# Editing a minibinder against the CBM2 domain of endoglucanase A

The target is the CBM2 domain, a carbohydrate-binding module, of endoglucanase A from Thermobispora bispora.

Target sequence: QPPAGRACEATYALVNQWPGGFQAEVTVKNTGSSPINGWTVQWTLPSGQSITQLWNGDLSTSGSNVTVRNVSWNGNVPAGGSTSFGFLGSGTGQLSSSITCSAS

Starting minibinder, 90 residues: QKLFQFESEEDALLFQKAMNLFIEVAQEPGLSPKDVIRKVVRRVRKEGKKSEELLRRFMLHSGSFIRSVSQVLGISEEEFRKLAEEVLGQ

Folding the sequences together gives this model.
């Protein structure tokens, strides 16, 4: 069975830690059978965690709800391909919720 | 996989500054990816030898830095590694 048309998965990796801060990278994989032309990743920040800088993504927040949309250069992802964004944050860098991906 | 690790918050601050510089300089018209790399290295060099050495470590040994900047420059990670070695060897 071919995979679904447009689908994506986001995978969170804690890349670096230091006292009071962390670096994370989120990989966005096209798990569908067609190219995607945009992606949105969402998760909830744990208490005490904040994002201080984010690159290769367009960040917006509403309370603890984080939304990251693709930027102009990384929204087109061929089937089976991947892209990523990264950020620096304050806190320990642990997730407390699942991370989701929506494809366009 | 061998991962580059920050030794301190100072590493993170330079990482942040270097990332911002690459994004900013990459938007200038008329610059090749190699020109962008050269210009960022020159700007960090003005901050001192320690900052330049740390940037060298990011560009040659940090997978996340290389992956991030190659996206900004619109080139492959392999091409970024090649250009970085050329610029840093000058």
């Amino acid at each position: 069975q071919p995979p679904a048309g447009r689908a994506c998965e986001a995978t969170y990796a804690l890349v670096n830690q230091w006292p009071g801060g962390f670096q994370a990278e989120v990989t966005v994989k096209n798990t569908g059978s067609s190219p995607i032309n945009g992606w949105t990743v969402q998760w909830t920040l744990p208490s005490g965690q904040s994002i201080t800088q984010l690159w290769n993504g367009d960040l917006s927040t509403s309370g603890s709800n984080v939304t990251v949309r693709n930027v102009s250069w990384n929204g087109n992802v061929p089937a089976g391909g991947s892209t990523s964004f990264g950020f620096l944050g304050s806190g320990t860098g642990q997730l407390s919720s699942s991370i989701t991906c929506s494809a366009s | 996989q061998k991962l580059f690790q920050f030794e301190s918050e100072e590493d993170a601050l330079l990482f942040q500054k270097a990332m911002n510089l690459f994004i900013e300089v990459a938007q200038e018209p008329g610059l090749s990816p190699k020109d962008v790399i050269r210009k960022v290295v020159r700007r960090v060099r003005k901050e001192g030898k320690k900052s330049e050495e740390l940037l060298r470590r990011f560009m040659l040994h940090s997978g996340s830095f290389i992956r991030s900047v190659s996206q900004v420059l619109g080139i492959s990670e392999e091409e970024f590694r090649k250009l970085a070695e050329e610029v840093l060897g000058q």

The site lies mostly on β-strands, where target W18, W55 and L88 sit among polar residues such as N16, Q23, E25, Q53 and S84. Target loops add N56, W73 and N74. The binder meets this surface with its N-terminal loop, helix 1 and helix 4.

All structures and outcomes here are computed predictions, with no measurement of binding behind them. Each mutant is built from and compared with the working design, the best sequence so far.

## 1. M19I

M19I, in binder helix 1, gives a predicted gain. Both side chains rest on target W55, but with isoleucine, binder A12, Q16 and I23 also reach target L88, W55 and W73, respectively. The hydrogen bond from binder N20 to target Q53 is lost. The shorter, branched residue may let the helix settle closer to the tryptophans. This mutant becomes the working design.

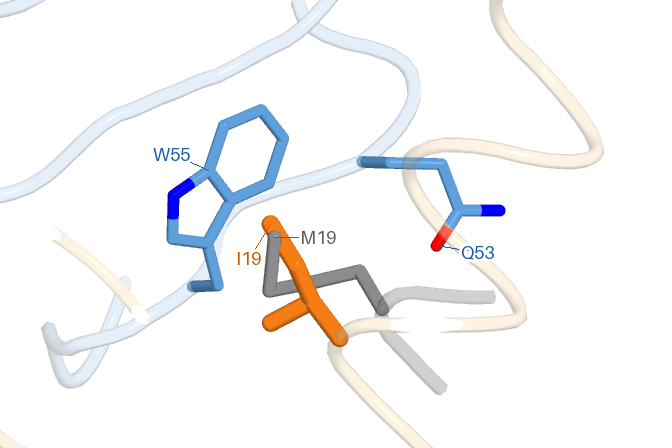
M19I beside target Q53 and W55, with the old side chain gray, the new one orange and target residues blue. Only one of the repeated predictions is pictured each time, with dashes for its possible hydrogen bonds; only those that persist from model to model count as bonds in the text.

## 2. S8V

S8V, in the binder's N-terminal loop, leaves the prediction about level. Serine only grazes target W18, whereas valine lies against it, as does binder E9. Meanwhile binder F6 loses its packing against target N16 and W18, so one set of contacts seems to be traded for another. The edit is not kept.

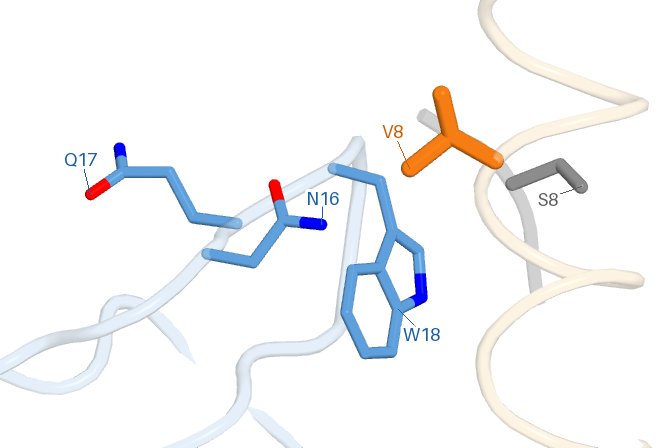
S8V with target N16, Q17 and W18.

## 3. A12I and F15L

Together, A12I and F15L in helix 1 cause a large predicted loss. Binder I12 keeps alanine's contact with target W18 but not with L88. Binder F15 lay against target Q23 and W55, while leucine hardly reaches the surface. Losing the ring is a plausible cause, though this mutant cannot separate the edits.

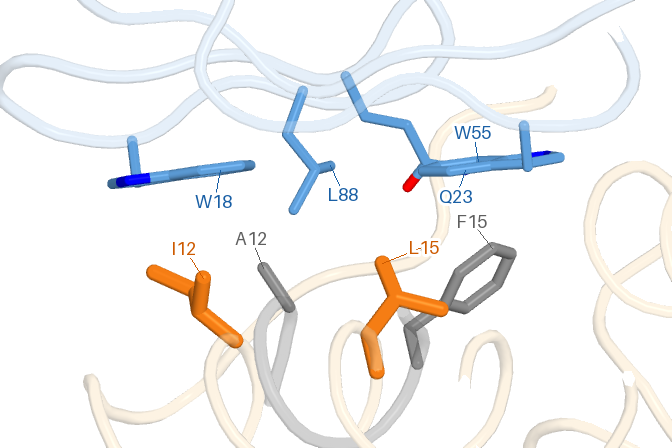
A12I and F15L among target W18, Q23, W55 and L88.

## 4. S8W and V72M

Pairing S8W in the loop with V72M in helix 4 produces a large predicted loss. Binder W8 finds no lasting partner, and M72 leaves target W73 for W55 and N56. In helix 1, A12 and Q16 part from target L88 and W55. Either bulkier side chain could be disturbing how the binder sits.

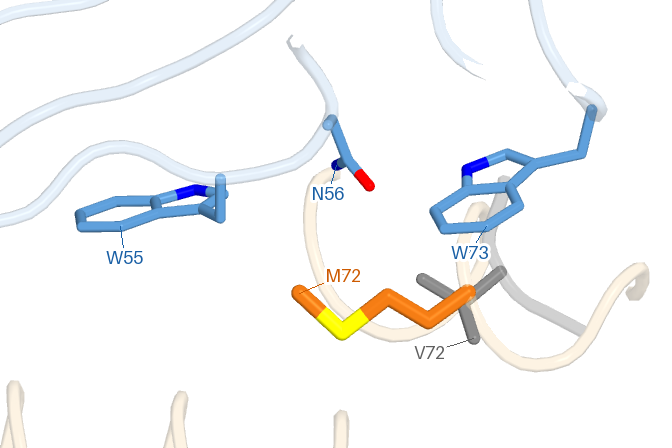
V72M with target W55, N56 and W73.

## 5. F15L and I19Q

A large predicted loss follows the helix 1 edits F15L and I19Q. Leucine again makes only glancing contact where phenylalanine covered target Q23 and W55. Binder Q19 stays against target W55 and adds a hydrogen bond to it, which does not rescue the pair. This patch may prefer nonpolar cover, but neither edit is tested alone.

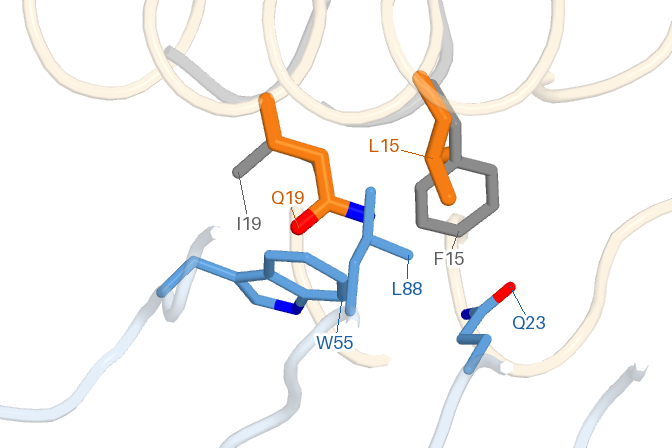
F15L and I19Q near target Q23, W55 and L88.

## 6. Q16M

With Q16M in helix 1, the prediction is essentially unchanged. Methionine retains glutamine's contacts with target Q53 and W55 and extends to L88, while binder F6 loses its packing against target N16. The glutamine amide appears dispensable, yet a long nonpolar replacement brings no clear benefit. The working design stays as it is.

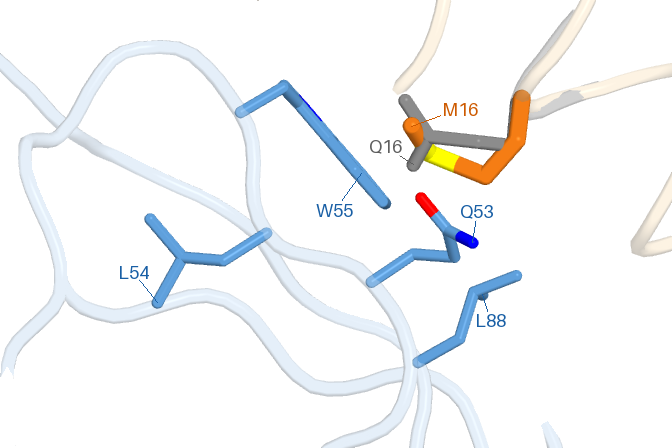
Q16M beside target Q53, L54, W55 and L88.

## 7. S8E

The loop edit S8E brings a large predicted loss. Serine had only brushed target W18, and with glutamate the binder cannot be placed reliably, so contacts offer no explanation. One possibility is charge repulsion, since the new carboxylate joins binder E7, E9, E10 and D11 in an already acidic stretch.

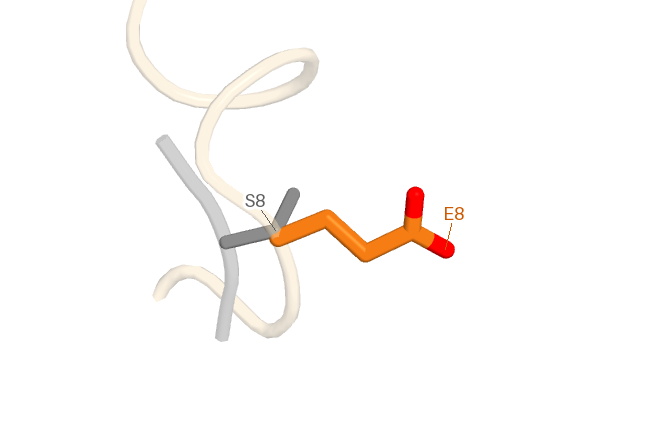
S8E with the old binder laid onto the new pose, and no target residue near enough to draw.

## 8. F4N

Making F4N in the loop results in a predicted loss. Phenylalanine had marginal contact with target N16, and asparagine holds no steady contact at all. Binder Q5 also loses its hydrogen bond to the backbone of target V15. A nonpolar residue may help position this loop, even when its side chain scarcely meets the target.

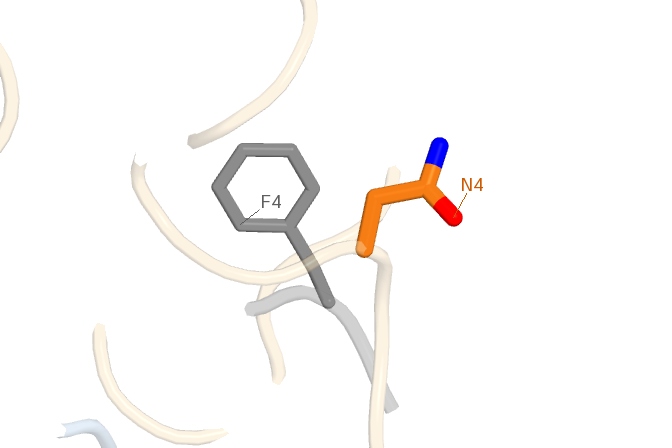
F4N with the old binder overlaid on the new pose, and no target residue within drawing range.

## 9. V72F

On its own, V72F in helix 4 gives a large predicted loss. The ring still meets target W73, as valine did, but binder A12 and Q16 lose their contacts with target L88 and W55. Extra bulk on helix 4 may therefore shift the seating of helix 1, outweighing any benefit from pairing aromatic rings.

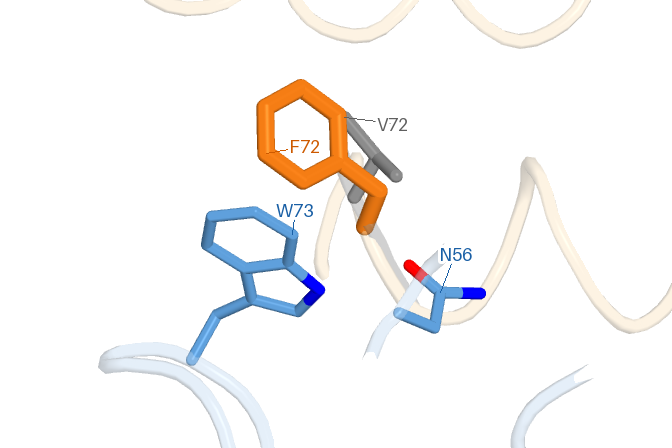
V72F next to target N56 and W73.

## 10. I19M and L54F

I19M restores methionine in helix 1 while L54F alters helix 3, and the result is a large predicted loss. Previously binder I19 touched target W55, and binder L54 had no stable target contact. The new pose is too uncertain to interpret. Undoing M19I probably costs something, and L54F might add strain within the binder.

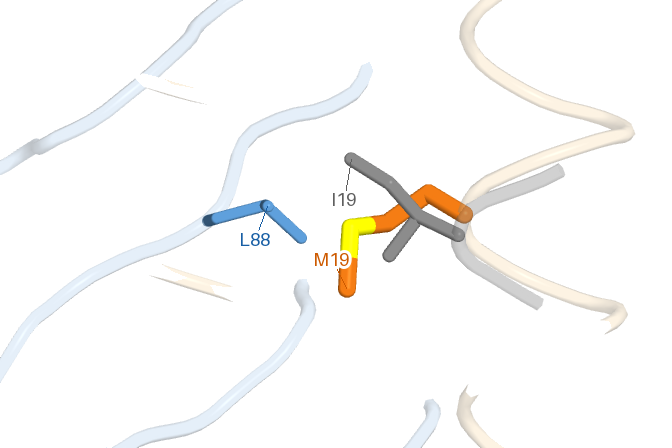
I19M and target L88, with the old binder laid onto the new pose.

## 11. F15Y

Adding a hydroxyl through F15Y in helix 1 leads to a predicted loss. Tyrosine preserves the ring contacts with target Q23 and W55 and forms a hydrogen bond to Q23, but binder Q16 comes away from target W55. The new bond may not repay the cost of fitting a polar group into this space.

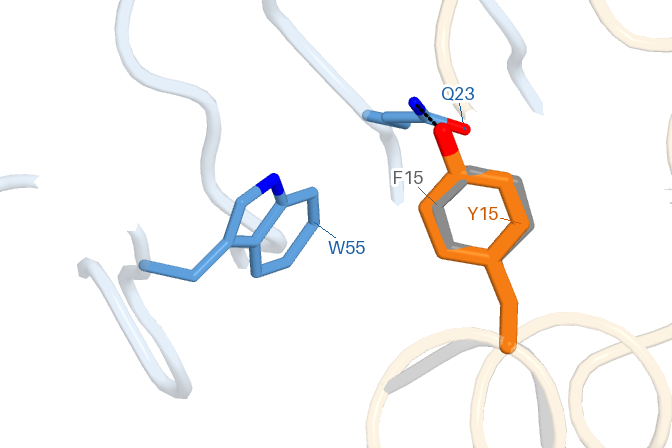
F15Y with target Q23 and W55.

## 12. F15A

Removing the same ring with F15A yields a predicted loss. Alanine no longer reaches target Q23 or W55, and binder F6 and A12 lose their packing against target W18 and L88, respectively. Phenylalanine seems to support neighboring contacts as well as its own. The loss is smaller than in either F15L pair, so the partner edits may have mattered there.

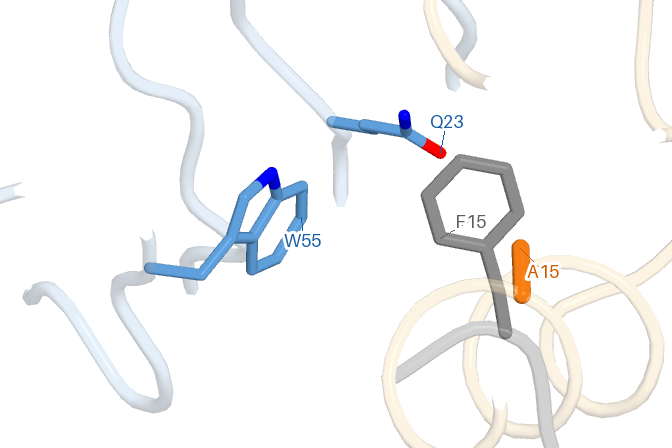
F15A with target Q23 and W55.

## 13. F4V and Q16A

Combining F4V in the loop with Q16A in helix 1 produces a predicted gain. The backbone of binder V4 forms a hydrogen bond to target N16, which F4 only skimmed. Binder A16 keeps contact with target Q53 and W55 and adds L88. Smaller side chains may allow a closer fit, though the credit cannot be divided. The bond from binder Q5 to target V15 disappears here too, suggesting that it is not essential. Both edits enter the working design.

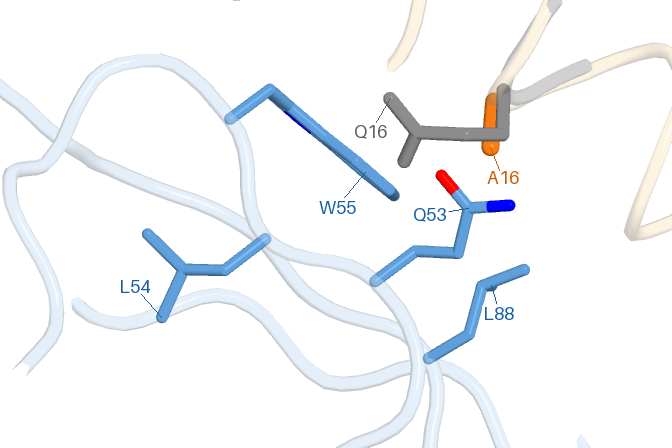
Q16A beside target Q53, L54, W55 and L88.

## 14. I19L and S68W

The mutant carrying I19L in helix 1 and S68W in helix 4 shows a large predicted loss. Binder I19 had rested on target W55, while S68 hydrogen-bonded to that residue and, through its backbone, to target N56. No dependable pose emerges after the edits. Tryptophan plausibly crowds a space suited to serine, but a cost from leucine cannot be excluded.

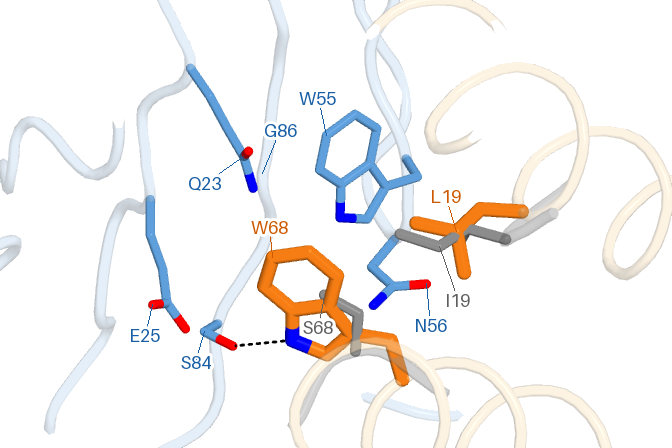
S68W and I19L among target Q23, E25, W55, N56, S84 and G86.

## 15. V72L

V72L in helix 4 comes out as a predicted loss. Leucine touches target W73 just as valine does, and binder Q71 even adds a hydrogen bond to target N56, so the contacts do not explain the result. Taken with V72F, it suggests that room is limited here, with the greater enlargement costing more.

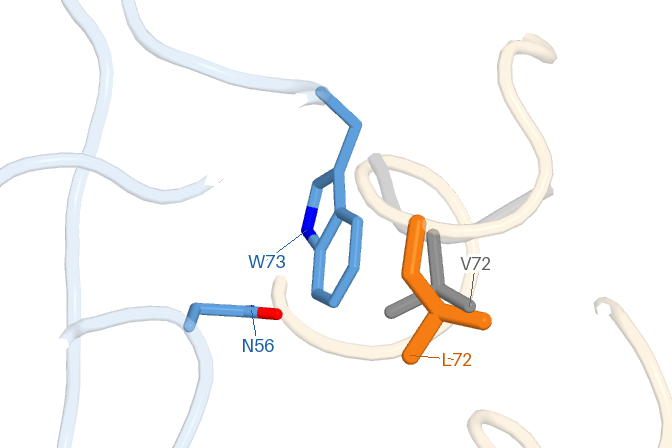
V72L next to target N56 and W73.

## 16. I23T

I23T in helix 1 makes no appreciable difference to the prediction. Threonine, also β-branched, maintains isoleucine's contact with target W73. Elsewhere binder L3 meets target V15 and N16, and binder E9 hydrogen-bonds to target W18. The position appears to tolerate a smaller, more polar residue, but the working design retains isoleucine.

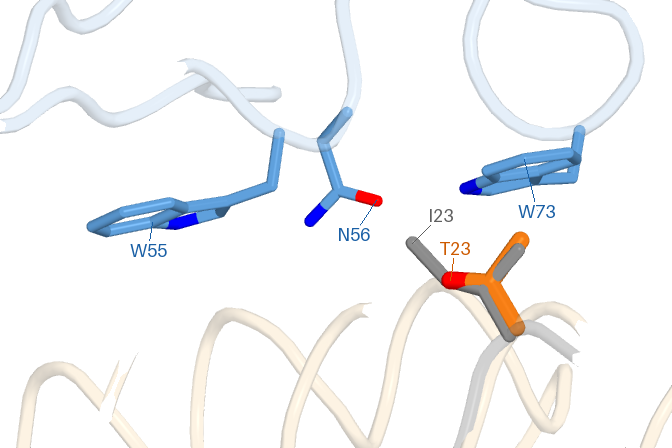
I23T near target W55, N56 and W73.

## 17. Q5K and S8I

After the loop edits Q5K and S8I, the prediction stays about where it was. Both original residues lay at the fringe of the interface. Now K5 leans on target W18 and P19, and I8 on target N16 and W18. As with S8V, binder F6 gives up its packing against those last two residues, suggesting competition for the same surface. Neither edit is kept.

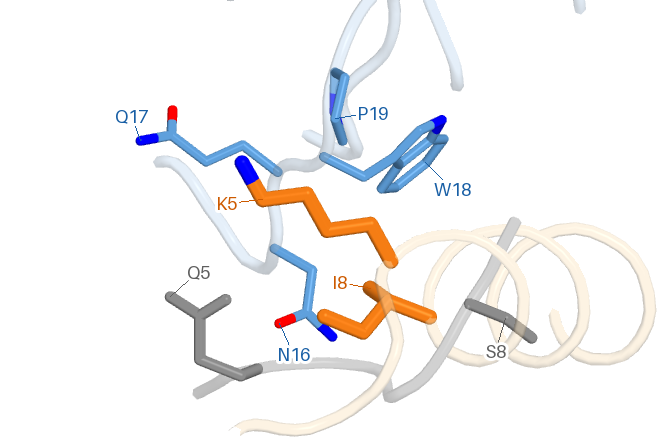
Q5K and S8I with target N16, Q17, W18 and P19, the old binder laid onto the new pose.

## 18. K2D

Reversing a charge near the binder's N-terminus with K2D gives a slight predicted gain. Neither lysine nor aspartate makes lasting contact with the target, so direct contacts cannot account for it. A small effect on loop shape or overall charge is possible. The edit joins the working design.

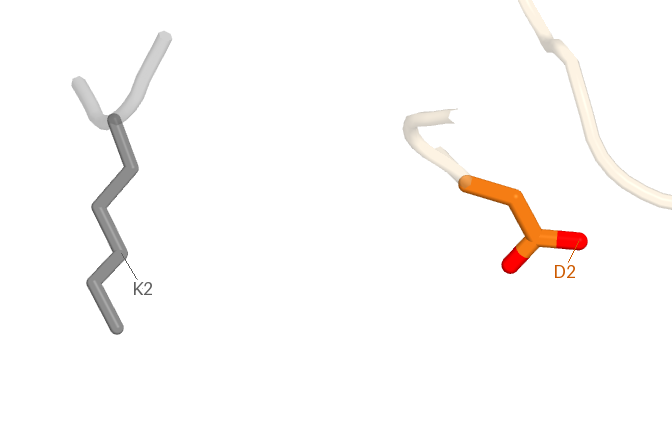
K2D with the old binder overlaid on the new pose, and no target residue close enough to show.

## The final design

The best design overall carries K2D, F4V, Q16A and M19I. It shows a large predicted gain over the start, and its interface is modelled with confidence.

Final sequence: QDLVQFESEEDALLFAKAINLFIEVAQEPGLSPKDVIRKVVRRVRKEGKKSEELLRRFMLHSGSFIRSVSQVLGISEEEFRKLAEEVLGQ

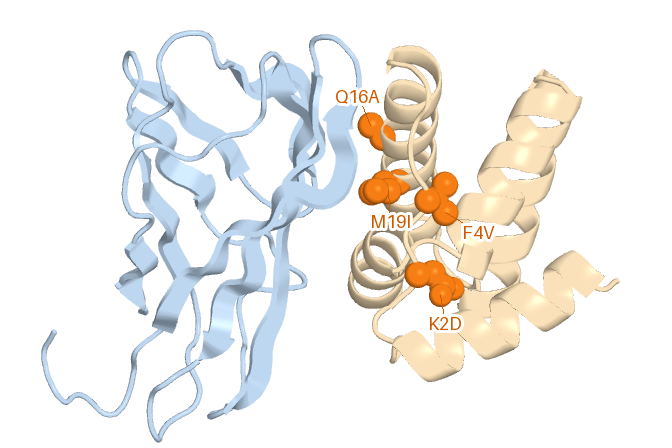
The whole final complex, with the target pale blue, the binder pale orange and side chains that differ from the start as orange spheres.

## What this target wants from a binder

The predictions favor close, mostly nonpolar cover of the site's tryptophans. Binder F6, E9 and A12 lie against target W18; binder F15, A16 and I19 against target W55; and binder I23, Q71 and V72 against target W73. Phenylalanine is preferred to tyrosine or alanine at binder position 15, isoleucine to methionine at 19, and valine to leucine or phenylalanine at 72. Valine at 4 and alanine at 16 are favored as a pair, while position 23 also accepts threonine.

Polar contacts complete the modelled interface. The backbones of binder V4 and F6 hydrogen-bond to target N16. On helix 4, S64 bonds to target Q23, R67 forms a salt bridge with target E25, S68 bonds to target W55 and N56, and Q71 to target N74 and S84. None of these positions on helix 4 is edited alone, so their importance is inferred from the structure.

The predictions argue against extra bulk at binder position 72, and probably at 68, as well as glutamate at 8 and asparagine at 4. They give no net reward for new loop contacts that displace binder F6. Overall, they favor keeping the phenyl ring at binder position 15 and using compact side chains where the helices meet target W55 and W73.